# Side-chain swaps in an antibody against a Clostridium C40 family peptidase

Target, a C40 family peptidase from Clostridium: MTSDNIIAYASGFLGTRYVWGGTSPDPGFDCSGFVQYVYEHFGVHIGRTTYDQIKDGTEVSLDKLKPGDLVFFGTKQDPHHVGMYIGFGAYIHAPHTGDFIKVSPLNRSDYLTARRVM

Starting antibody Fv and first reference, numbered sequentially along each chain: VH: EVQLVQSGAEVKKPGESLKISCKGSGYNFEDYRIGWVRQMPGEGLEWLGIIDPYSSSAKYSPSFQGQVTISVDKSINTAYLHWSSLKASDTAMYFCARLSDLEDEDGGYYAVFDPWGQGTLVTVSS VL: EIQMTQSPSTLSASVGDRVTITCRASQSVYLKLAWYQQKPGKAPKLLIYKASSLHSGVPSRFSASGSGTEFTLTISGLQPDDFATYYCQQDLEAPLAFGQGTKVEIK

In silico complex, binder last:
């Protein structure tokens, strides 16, 4: 398992629906369900919710990010969103209802922390 | 305007079948799940289940698994609650509601039921 | 599944009173809690999301607080329009359980 393999697998879901509470490509994923599903494919078990996932693995500072790291957004009391860093200042995520899995620039003002689970 | 309009009140006998409807308008129907909620006379709200109109996949509260069927016809933007054989204990008000995301000022998204249908009163008596 | 318990079940109050309703979750739901108001014969109406955020159009006399397993809804200066039944609901995971409700009645 390499970061290139994880990113390639995750990228296969670009355009998949966001579905609140979703854990699979059909009917779709929520933010935490998407990253959980990707890592499960590689035998890495992380929590179901952002509230669990933010405790998984080891914390990574912003300047030490590597492709595959989970990136979290929100506050310490409410880490409401998660995605996967893919390099080049970008992350892949399931954003919200009415949208699809996509790549976004990692420039959000609500960036919170990152976790390395692999 | 986002609206959910439910079918009219029903008076039925035990053993009859019934399908009540919830029609969505003012939005892309396939993008949002529809939940069903029961309220027995004088009682509180009970979550029955939820359906994804895109995939037609439904999940049910364990208390109601096998008692009703939730379905959708996305060609007419309509969700259904269906009994194959009504019981007197099915007498209740039934609401549908759209599971929506509300964005807070920090960019967080929170699932809520909004809007709600007006309700369908189902009366089952011999 | 996550169970939601409200107290009191019924509350008698007068116009102008401050009333407080509590909701307890069987396990932490973090901030994933909503409050709904329902009047007889009507559909529920969303009041509060994210444990404390007022939904659009909700009067400022409504407030809410809490996180984890303990939540409160407060009405400051009760109005005639506020005599209704109030429900909490967790939105962390399905089944999306409601509390059993709190009926606010005229004293």
């Amino acid at each position: 398992m390499t970061s290139d393999n994880i990113i390639a697998y995750a990228s296969g879901f670009l355009g998949t629906r966001y579905v609140w509470g979703g854990t699979s490509p059909d009917p779709g994923f929520d933010c935490s369900g998407f990253v959980q599903y990707v890592y499960e494919h590689f035998g890495v078990h992380i929590g179901r919710t952002t509230y669990d996932q933010i405790k998984d693995g080891t914390e990574v500072s912003l300047d030490k990010l590597k492709p595959g790291d989970l990136v979290f957004f929100g506050t310490k009391q409410d880490p409401h969103h998660v995605g996967m860093y893919i390099g080049f200042g970008a992350y892949i995520h399931a954003p919200h209802t009415g949208d699809f899995i996509k790549v976004s620039p990692l420039n959000r003002s609500d960036y919170l922390t990152a976790r390395r689970v692999m | 305007e986002v609206q959910l309009v439910q079918s009219g009140a029903e008076v039925k006998k035990p053993g009859e079948s019934l399908k009540i409807s919830c029609k969505g308008s003012g939005y892309n129907f396939e993008d949002y799940r529809i939940g069903w909620v029961r309220q027995m006379p004088g009682e509180g709200l009970e979550w029955l289940g939820i359906i994804d109109p895109y995939s037609s996949s439904a999940k049910y509260s364990p208390s109601f698994q096998g008692q009703v069927t939730i379905s959708v016809d996305k060609s007419i933007n309509t969700a259904y609650l269906h009994w194959s054989s009504l019981k007197a204990s099915d007498t209740a008000m039934y609401f549908c509601a759209r599971l929506s995301d509300l964005e807070d000022e920090d960019g967080g998204y929170y699932a809520v039921f909004d809007p709600w249908g007006q309700g369908t009163l189902v009366t089952v008596s011999s | 599944e996550i169970q939601m318990t409200q107290s009191p079940s019924t509350l008698s109050a007068s116009v102008g009173d401050r009333v407080t309703i509590t909701c307890r979750a069987s396990q932490s739901v973090y901030l994933k809690l909503a409050w709904y108001q329902q009047k007889p014969g009507k559909a529920p109406k969303l009041l509060i999301y994210k444990a404390s955020s007022l939904h659009s159009g909700v009067p400022s006399r409504f407030s809410a607080s809490g996180s984890g397993t303990e939540f409160t809804l407060t009405i400051s200066g009760l109005q005639p329009d506020d005599f209704a039944t109030y429900y909490c609901q967790q939105d962390l995971e399905a089944p999306l359980a409601f509390g059993q409700g709190t009926k606010v009645e005229i004293k």

All structures and binding effects here come from computation, not measurement.

## CDR-H3 and target Thr97

What happens with heavy-chain Tyr54Leu and Asp101Leu plus light-chain Tyr30Leu?

Prediction: The variant is predicted to be deleterious. In the reference, heavy-chain Asp101 hydrogen-bonds to the side chain and backbone of target Thr97, which a leucine side chain cannot do. Heavy-chain Tyr54 and light-chain Tyr30 rest against target Arg17 and Tyr51, respectively. The variant cannot be placed reliably, so its contacts are unknown.

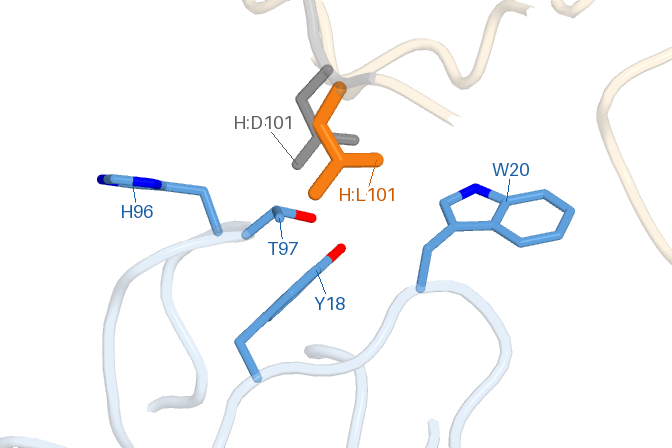
Heavy-chain Asp101Leu overlaid on the reference pose, with the old side chain gray, the new one orange, and target Tyr18, Trp20, His96 and Thr97 blue. The close-ups each come from a single predicted structure, whose polar contacts are dashed; only those that persist from model to model count as bonds in the text.

How do heavy-chain Asp101Glu and Asp106Gly fare?

Prediction: Computed affinity is lower. Glutamate keeps the charge beside target Thr97 but is longer, while glycine removes a side chain that grazes target His80 and Asp110 and may loosen the loop. No dependable pose emerges to separate these effects.

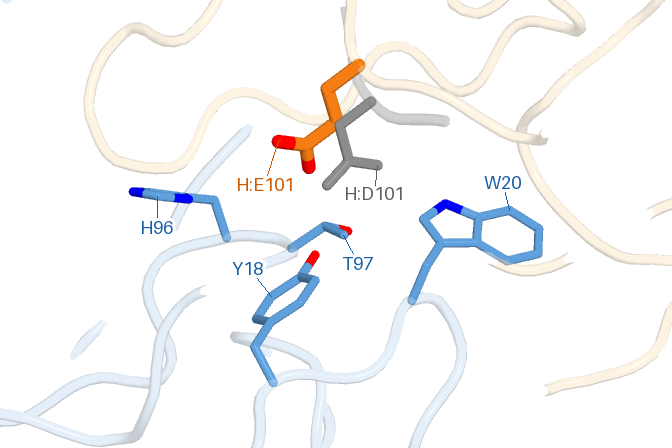
Heavy-chain Asp101Glu near target Tyr18, Trp20, His96 and Thr97.

What if heavy-chain Asp101Glu comes with heavy-chain Glu105Ser and light-chain Ala94Lys?

Prediction: This combination is predicted to be deleterious. Neither accompanying position has a steady target contact in the reference, and the variant's placement is uncertain, so contacts do not explain the loss.

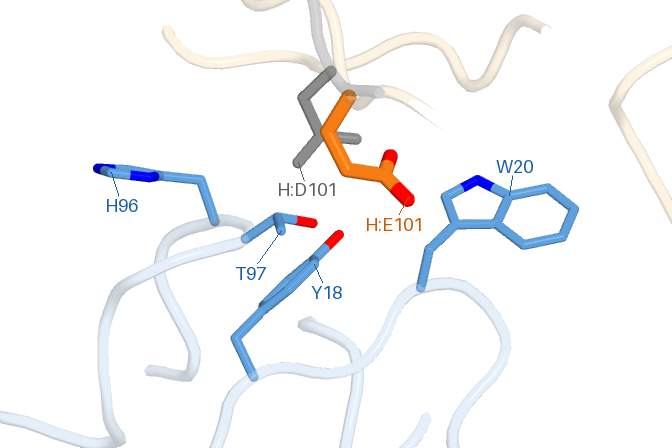
Heavy-chain Asp101Glu overlaid on the reference pose, with target Tyr18, Trp20, His96 and Thr97.

What follows from heavy-chain Asp101Asn with light-chain Leu31Met and Leu96Lys?

Prediction: Expected affinity is lower, and the starting design remains the reference. Light-chain Leu31 lies against target Asp78 and light-chain Leu96 against target Trp20. Burying lysine beside that indole could be costly, as could neutralizing the acid at target Thr97, but no reliable pose supports either inference.

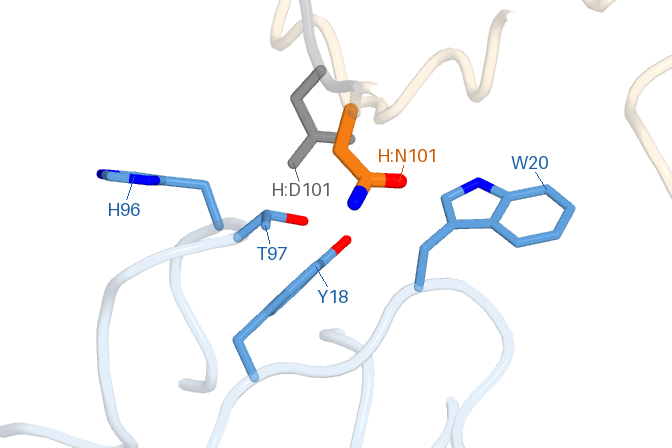
Heavy-chain Asp101Asn overlaid on the reference pose, with target Tyr18, Trp20, His96 and Thr97.

## Around target Trp20, His96 and Thr97

What do heavy-chain Arg33Gln, Ser56Gly and Tyr109Ile do?

Prediction: They are predicted to be beneficial, and this variant becomes the reference. Heavy-chain Gln33 keeps arginine's hydrogen bond to the target Trp20 backbone but gives up packing against target Val19. Isoleucine still meets target His96, and glycine, like serine, has no steady partner. Elsewhere, heavy-chain Ser57 gains contact with target Pro27 and light-chain Leu92 with target Thr49, suggesting a shifted fit.

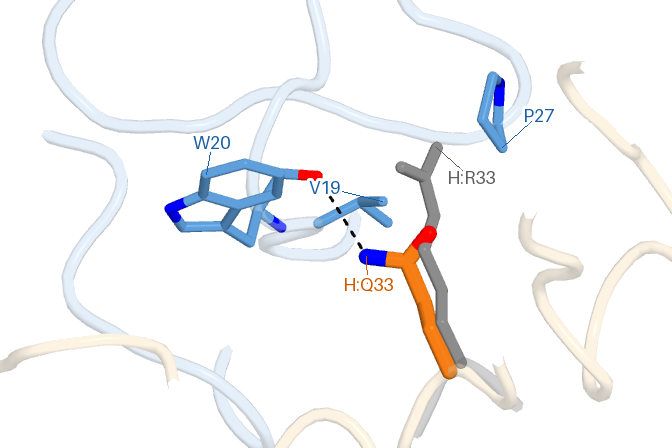
Heavy-chain Arg33Gln with target Val19, Trp20 and Pro27.

How does the reference respond to heavy-chain Asp31Val and Asp101Glu?

Prediction: Modelled affinity is much higher, and both swaps carry forward. Valine only brushes target Thr97 and Gly98, where aspartate packed against Gly98. Glutamate preserves the packing and both hydrogen bonds at target Thr97. These contacts do not explain so large a gain. Since Asp101Glu also appears in two losing variants, the valine or the changed background may matter.

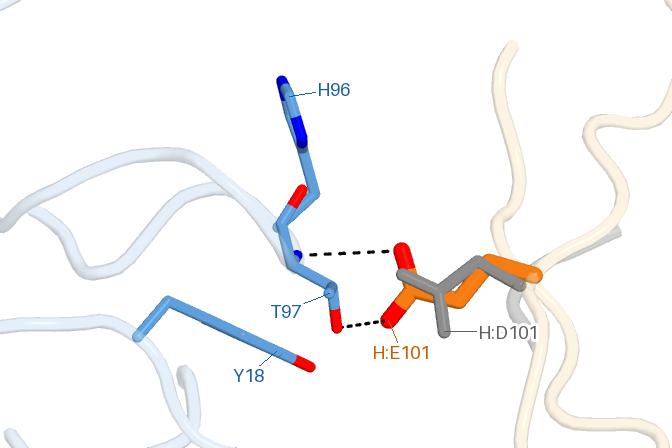
Heavy-chain Asp101Glu with target Tyr18, His96 and Thr97.

What about heavy-chain Val31Asn and Glu101Leu with light-chain Leu92Met?

Prediction: The variant is predicted to be strongly deleterious. Leucine cannot reproduce glutamate's hydrogen bonds to target Thr97, a plausible cause. However, the other swaps alter residues beside target Gly98 and Tyr51, and the new complex is too uncertain to interpret.

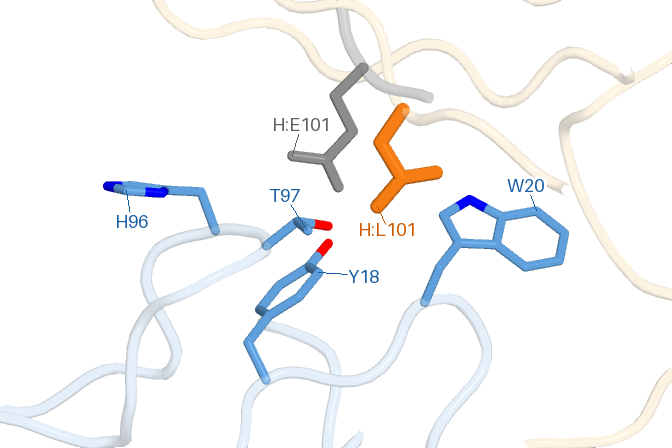
Heavy-chain Glu101Leu with target Tyr18, Trp20, His96 and Thr97.

What results from heavy-chain Ile109Tyr with light-chain Ser53Asn and Asp91Thr?

Prediction: Computed affinity is higher, making this the reference. The restored tyrosine lies against target His96, whereas isoleucine now only skims target His80. Light-chain position 53 still lacks a steady contact, and 91 still grazes target Trp20. Heavy-chain Asp104 no longer sits close to target Asp78, possibly easing repulsion, although light-chain Tyr30 loses a hydrogen bond to target Asp52.

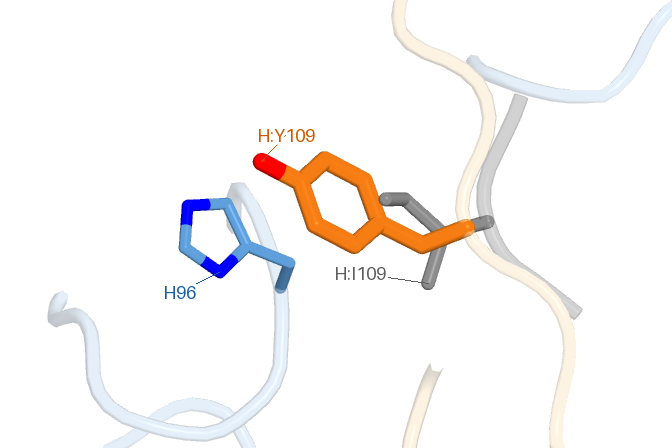
Heavy-chain Ile109Tyr beside target His96.

## Heavy-chain loops facing target Asp78, Trp20 and Pro27

How do heavy-chain Tyr110Gln and light-chain Thr91Ala compare with the reference?

Prediction: They are predicted to be neutral and are not kept. Glutamine retains the hydrogen bond to target Asp78 without tyrosine's packing, and alanine remains marginal to target Trp20. Light-chain Lys50 now meets target Asp78, and heavy-chain Asp106 gains a backbone hydrogen bond with target His80. The return of heavy-chain Asp104 toward target Asp78 may offset these gains.

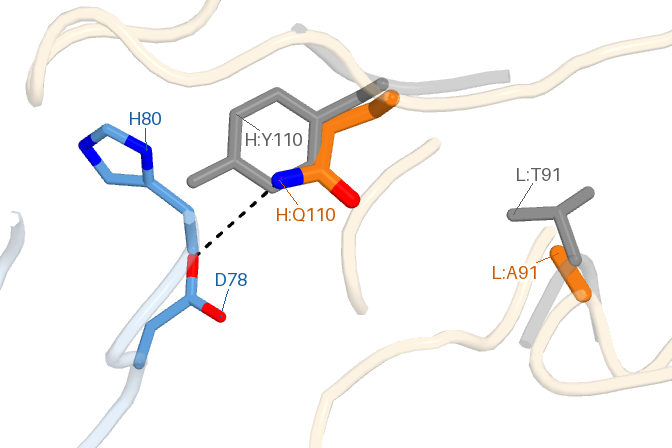
Heavy-chain Tyr110Gln and light-chain Thr91Ala with target Asp78 and His80.

What is the effect of heavy-chain Gln33Glu, Leu99Phe and Tyr109Pro?

Prediction: Expected affinity is far lower. Glutamate, lacking glutamine's amide donor, loses the hydrogen bond to the target Trp20 backbone. Phenylalanine still contacts that tryptophan, but proline only grazes target Tyr18 and His96. Heavy-chain Ala111 also loses its packing against target Trp20, and heavy-chain Lys59 its bond to the target Gly21 backbone. Several losses probably contribute.

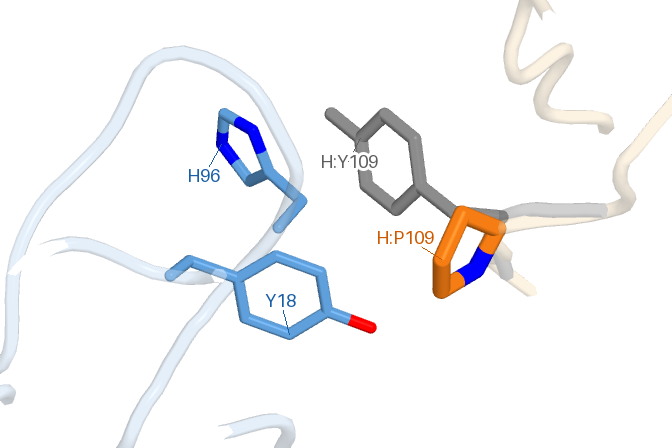
Heavy-chain Tyr109Pro with target Tyr18 and His96.

What happens when heavy-chain Ser55Arg accompanies light-chain Leu92Pro?

Prediction: The pair is predicted to be deleterious. Arginine keeps serine's contact with target Pro27 and adds packing and a salt bridge with target Asp26. Proline, however, only skims target Trp20 and Tyr51, where leucine packed against Tyr51. That loss, or proline's backbone constraint, may outweigh the salt bridge.

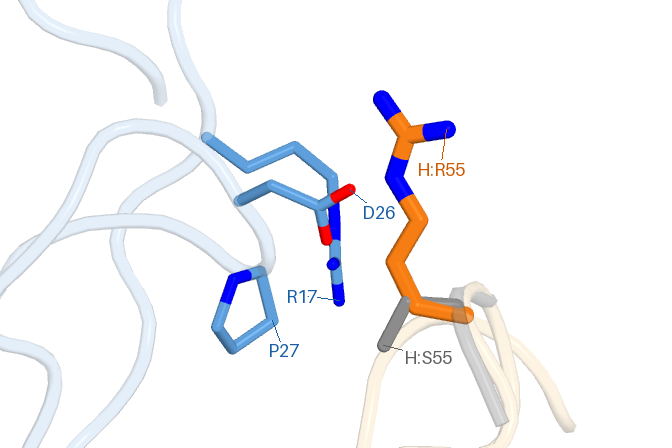
Heavy-chain Ser55Arg with target Arg17, Asp26 and Pro27.

How do heavy-chain Ser55Ala, Leu99Gln and Tyr110Phe fare?

Prediction: Modelled affinity is much lower. Phenylalanine lies against target Asp78 and His80 but lacks the hydroxyl for tyrosine's hydrogen bond to Asp78. Glutamine puts a polar group in leucine's place against target Trp20, and alanine scarcely reaches target Pro27. Each could contribute.

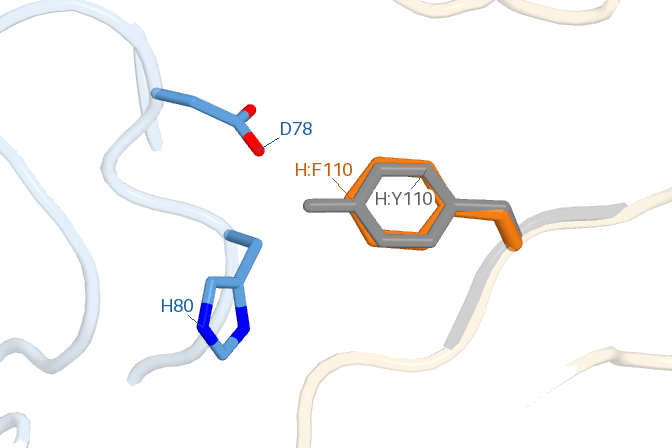
Heavy-chain Tyr110Phe with target Asp78 and His80.

## Light-chain loops near target Tyr51 and Trp20

What do heavy-chain Tyr54Pro and light-chain Lys32Arg do?

Prediction: The variant is predicted to be beneficial and becomes the reference. Arginine hydrogen-bonds to target Tyr51, where lysine only packed, and proline maintains contact with target Arg17. Heavy-chain Glu101 gains packing and a hydrogen bond with target Tyr18, while heavy-chain Asp52 now meets target Pro27. The added bonds plausibly help, though neither swap is tested alone.

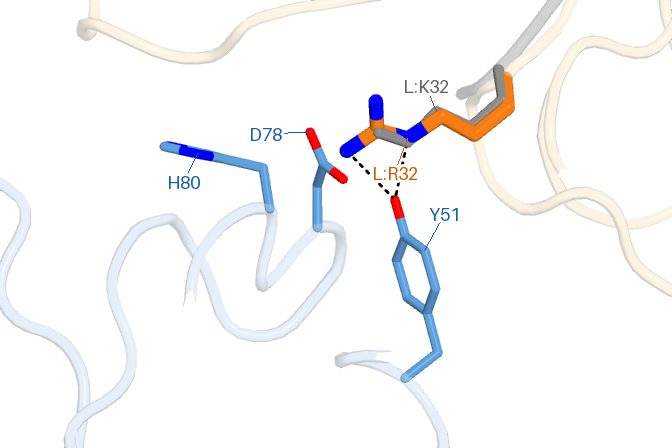
Light-chain Lys32Arg with target Tyr51, Asp78 and His80.

What about heavy-chain Asp106Gly and Ala111Pro with light-chain Thr91Asn?

Prediction: Computed affinity is about unchanged, so the reference stays. Proline rests against target Trp20 as alanine does. Glycine remains peripheral to target His80 and Asp110, and asparagine to target Trp20. Heavy-chain Glu101 loses its packing against target Tyr18 without evident net cost.

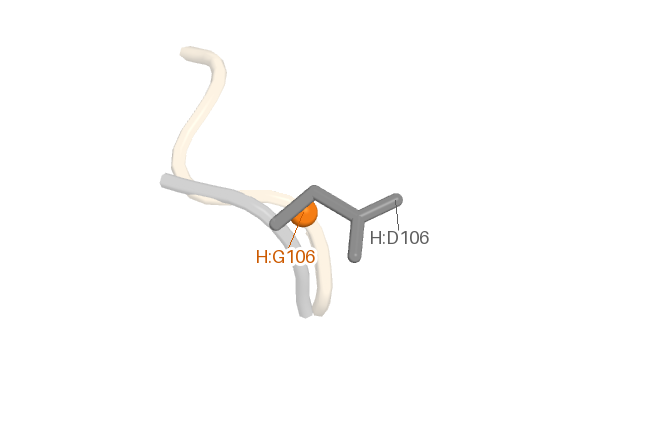
Heavy-chain Asp106Gly, with no target residue close enough to draw.

What follows from light-chain Thr91Asp and Glu93Leu?

Prediction: These swaps are predicted to be deleterious. Leucine packs against target Thr49, whereas glutamate only brushed target Trp20, and further packing appears at target Val19, Thr49 and Tyr51. These gains do not explain the outcome. Aspartate, like threonine, grazes target Trp20, and its charge may be unwelcome there, consistent with the earlier gain that included Asp91Thr.

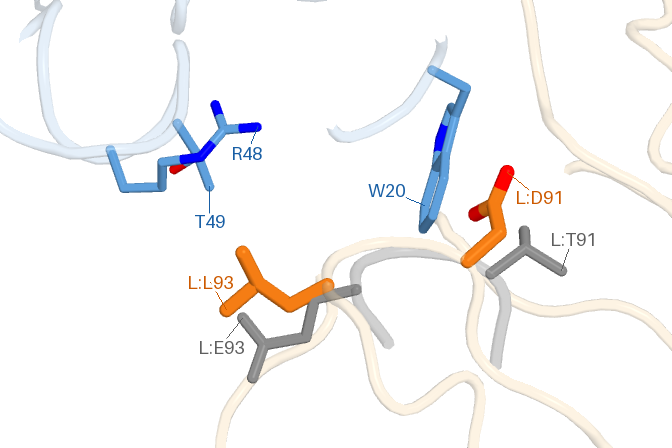
Light-chain Glu93Leu and Thr91Asp with target Trp20, Arg48 and Thr49.

How does the reference respond to light-chain Tyr30Ala, Arg32Ile and Thr91Ile?

Prediction: Expected affinity is lower. Light-chain Ala30 and Ile32 still contact target Tyr51, but the aromatic ring and arginine's hydrogen bond are gone. Heavy-chain Glu30 loses its backbone hydrogen bond with target Arg17, and heavy-chain packing against target Pro27 and Tyr18 diminishes. New packing of light-chain Ile91 against target Trp20 apparently does not compensate.

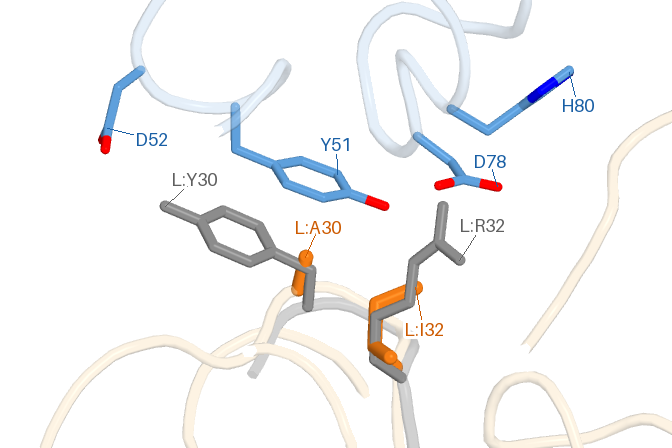
Light-chain Arg32Ile and Tyr30Ala with target Tyr51, Asp52, Asp78 and His80.

## The whole interface

The best design carries heavy-chain Asp31Val, Arg33Gln, Tyr54Pro, Ser56Gly and Asp101Glu, with light-chain Lys32Arg, Ser53Asn and Asp91Thr. Its interface is confidently modelled, and its predicted affinity is far higher than the starting design's.

Its sequence: VH: EVQLVQSGAEVKKPGESLKISCKGSGYNFEVYQIGWVRQMPGEGLEWLGIIDPPSGSAKYSPSFQGQVTISVDKSINTAYLHWSSLKASDTAMYFCARLSELEDEDGGYYAVFDPWGQGTLVTVSS VL: EIQMTQSPSTLSASVGDRVTITCRASQSVYLRLAWYQQKPGKAPKLLIYKASNLHSGVPSRFSASGSGTEFTLTISGLQPDDFATYYCQQTLEAPLAFGQGTKVEIK

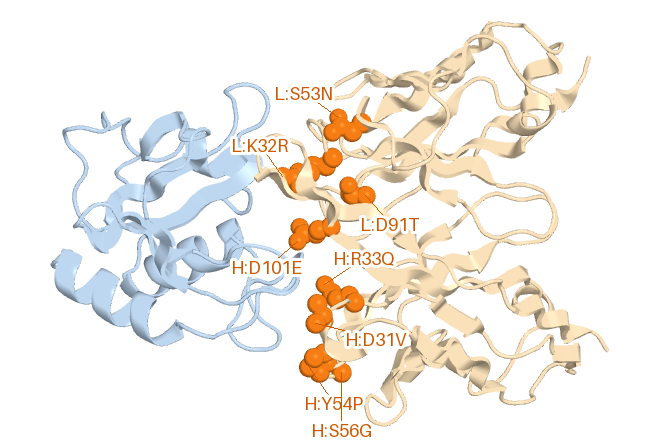
The final complex, with the target pale blue, the binder pale orange and side chains that differ from the start as orange spheres.

Because swaps always come in groups, preferences at single positions are inferences. On the heavy chain, the predictions favor Glu101 bonding to target Thr97 and Tyr18, Gln33 bonding to the target Trp20 backbone, and a hydrogen-bond donor at 110 for target Asp78. Heavy-chain Asp52 supplies a salt bridge to target Arg17, and heavy-chain Tyr109 covers target His96.

They also favor nonpolar side chains around target Trp20, from heavy-chain positions 99 and 111 and light-chain 96. At target Tyr51, they favor packing from light-chain Tyr30 and Leu92 with a hydrogen bond from light-chain Arg32.

The predictions argue against trading these hydrogen bonds for hydrophobic contact, against acids at heavy-chain 33 or light-chain 91, and against proline where it sacrifices packing. An added contact alone does not ensure higher predicted affinity.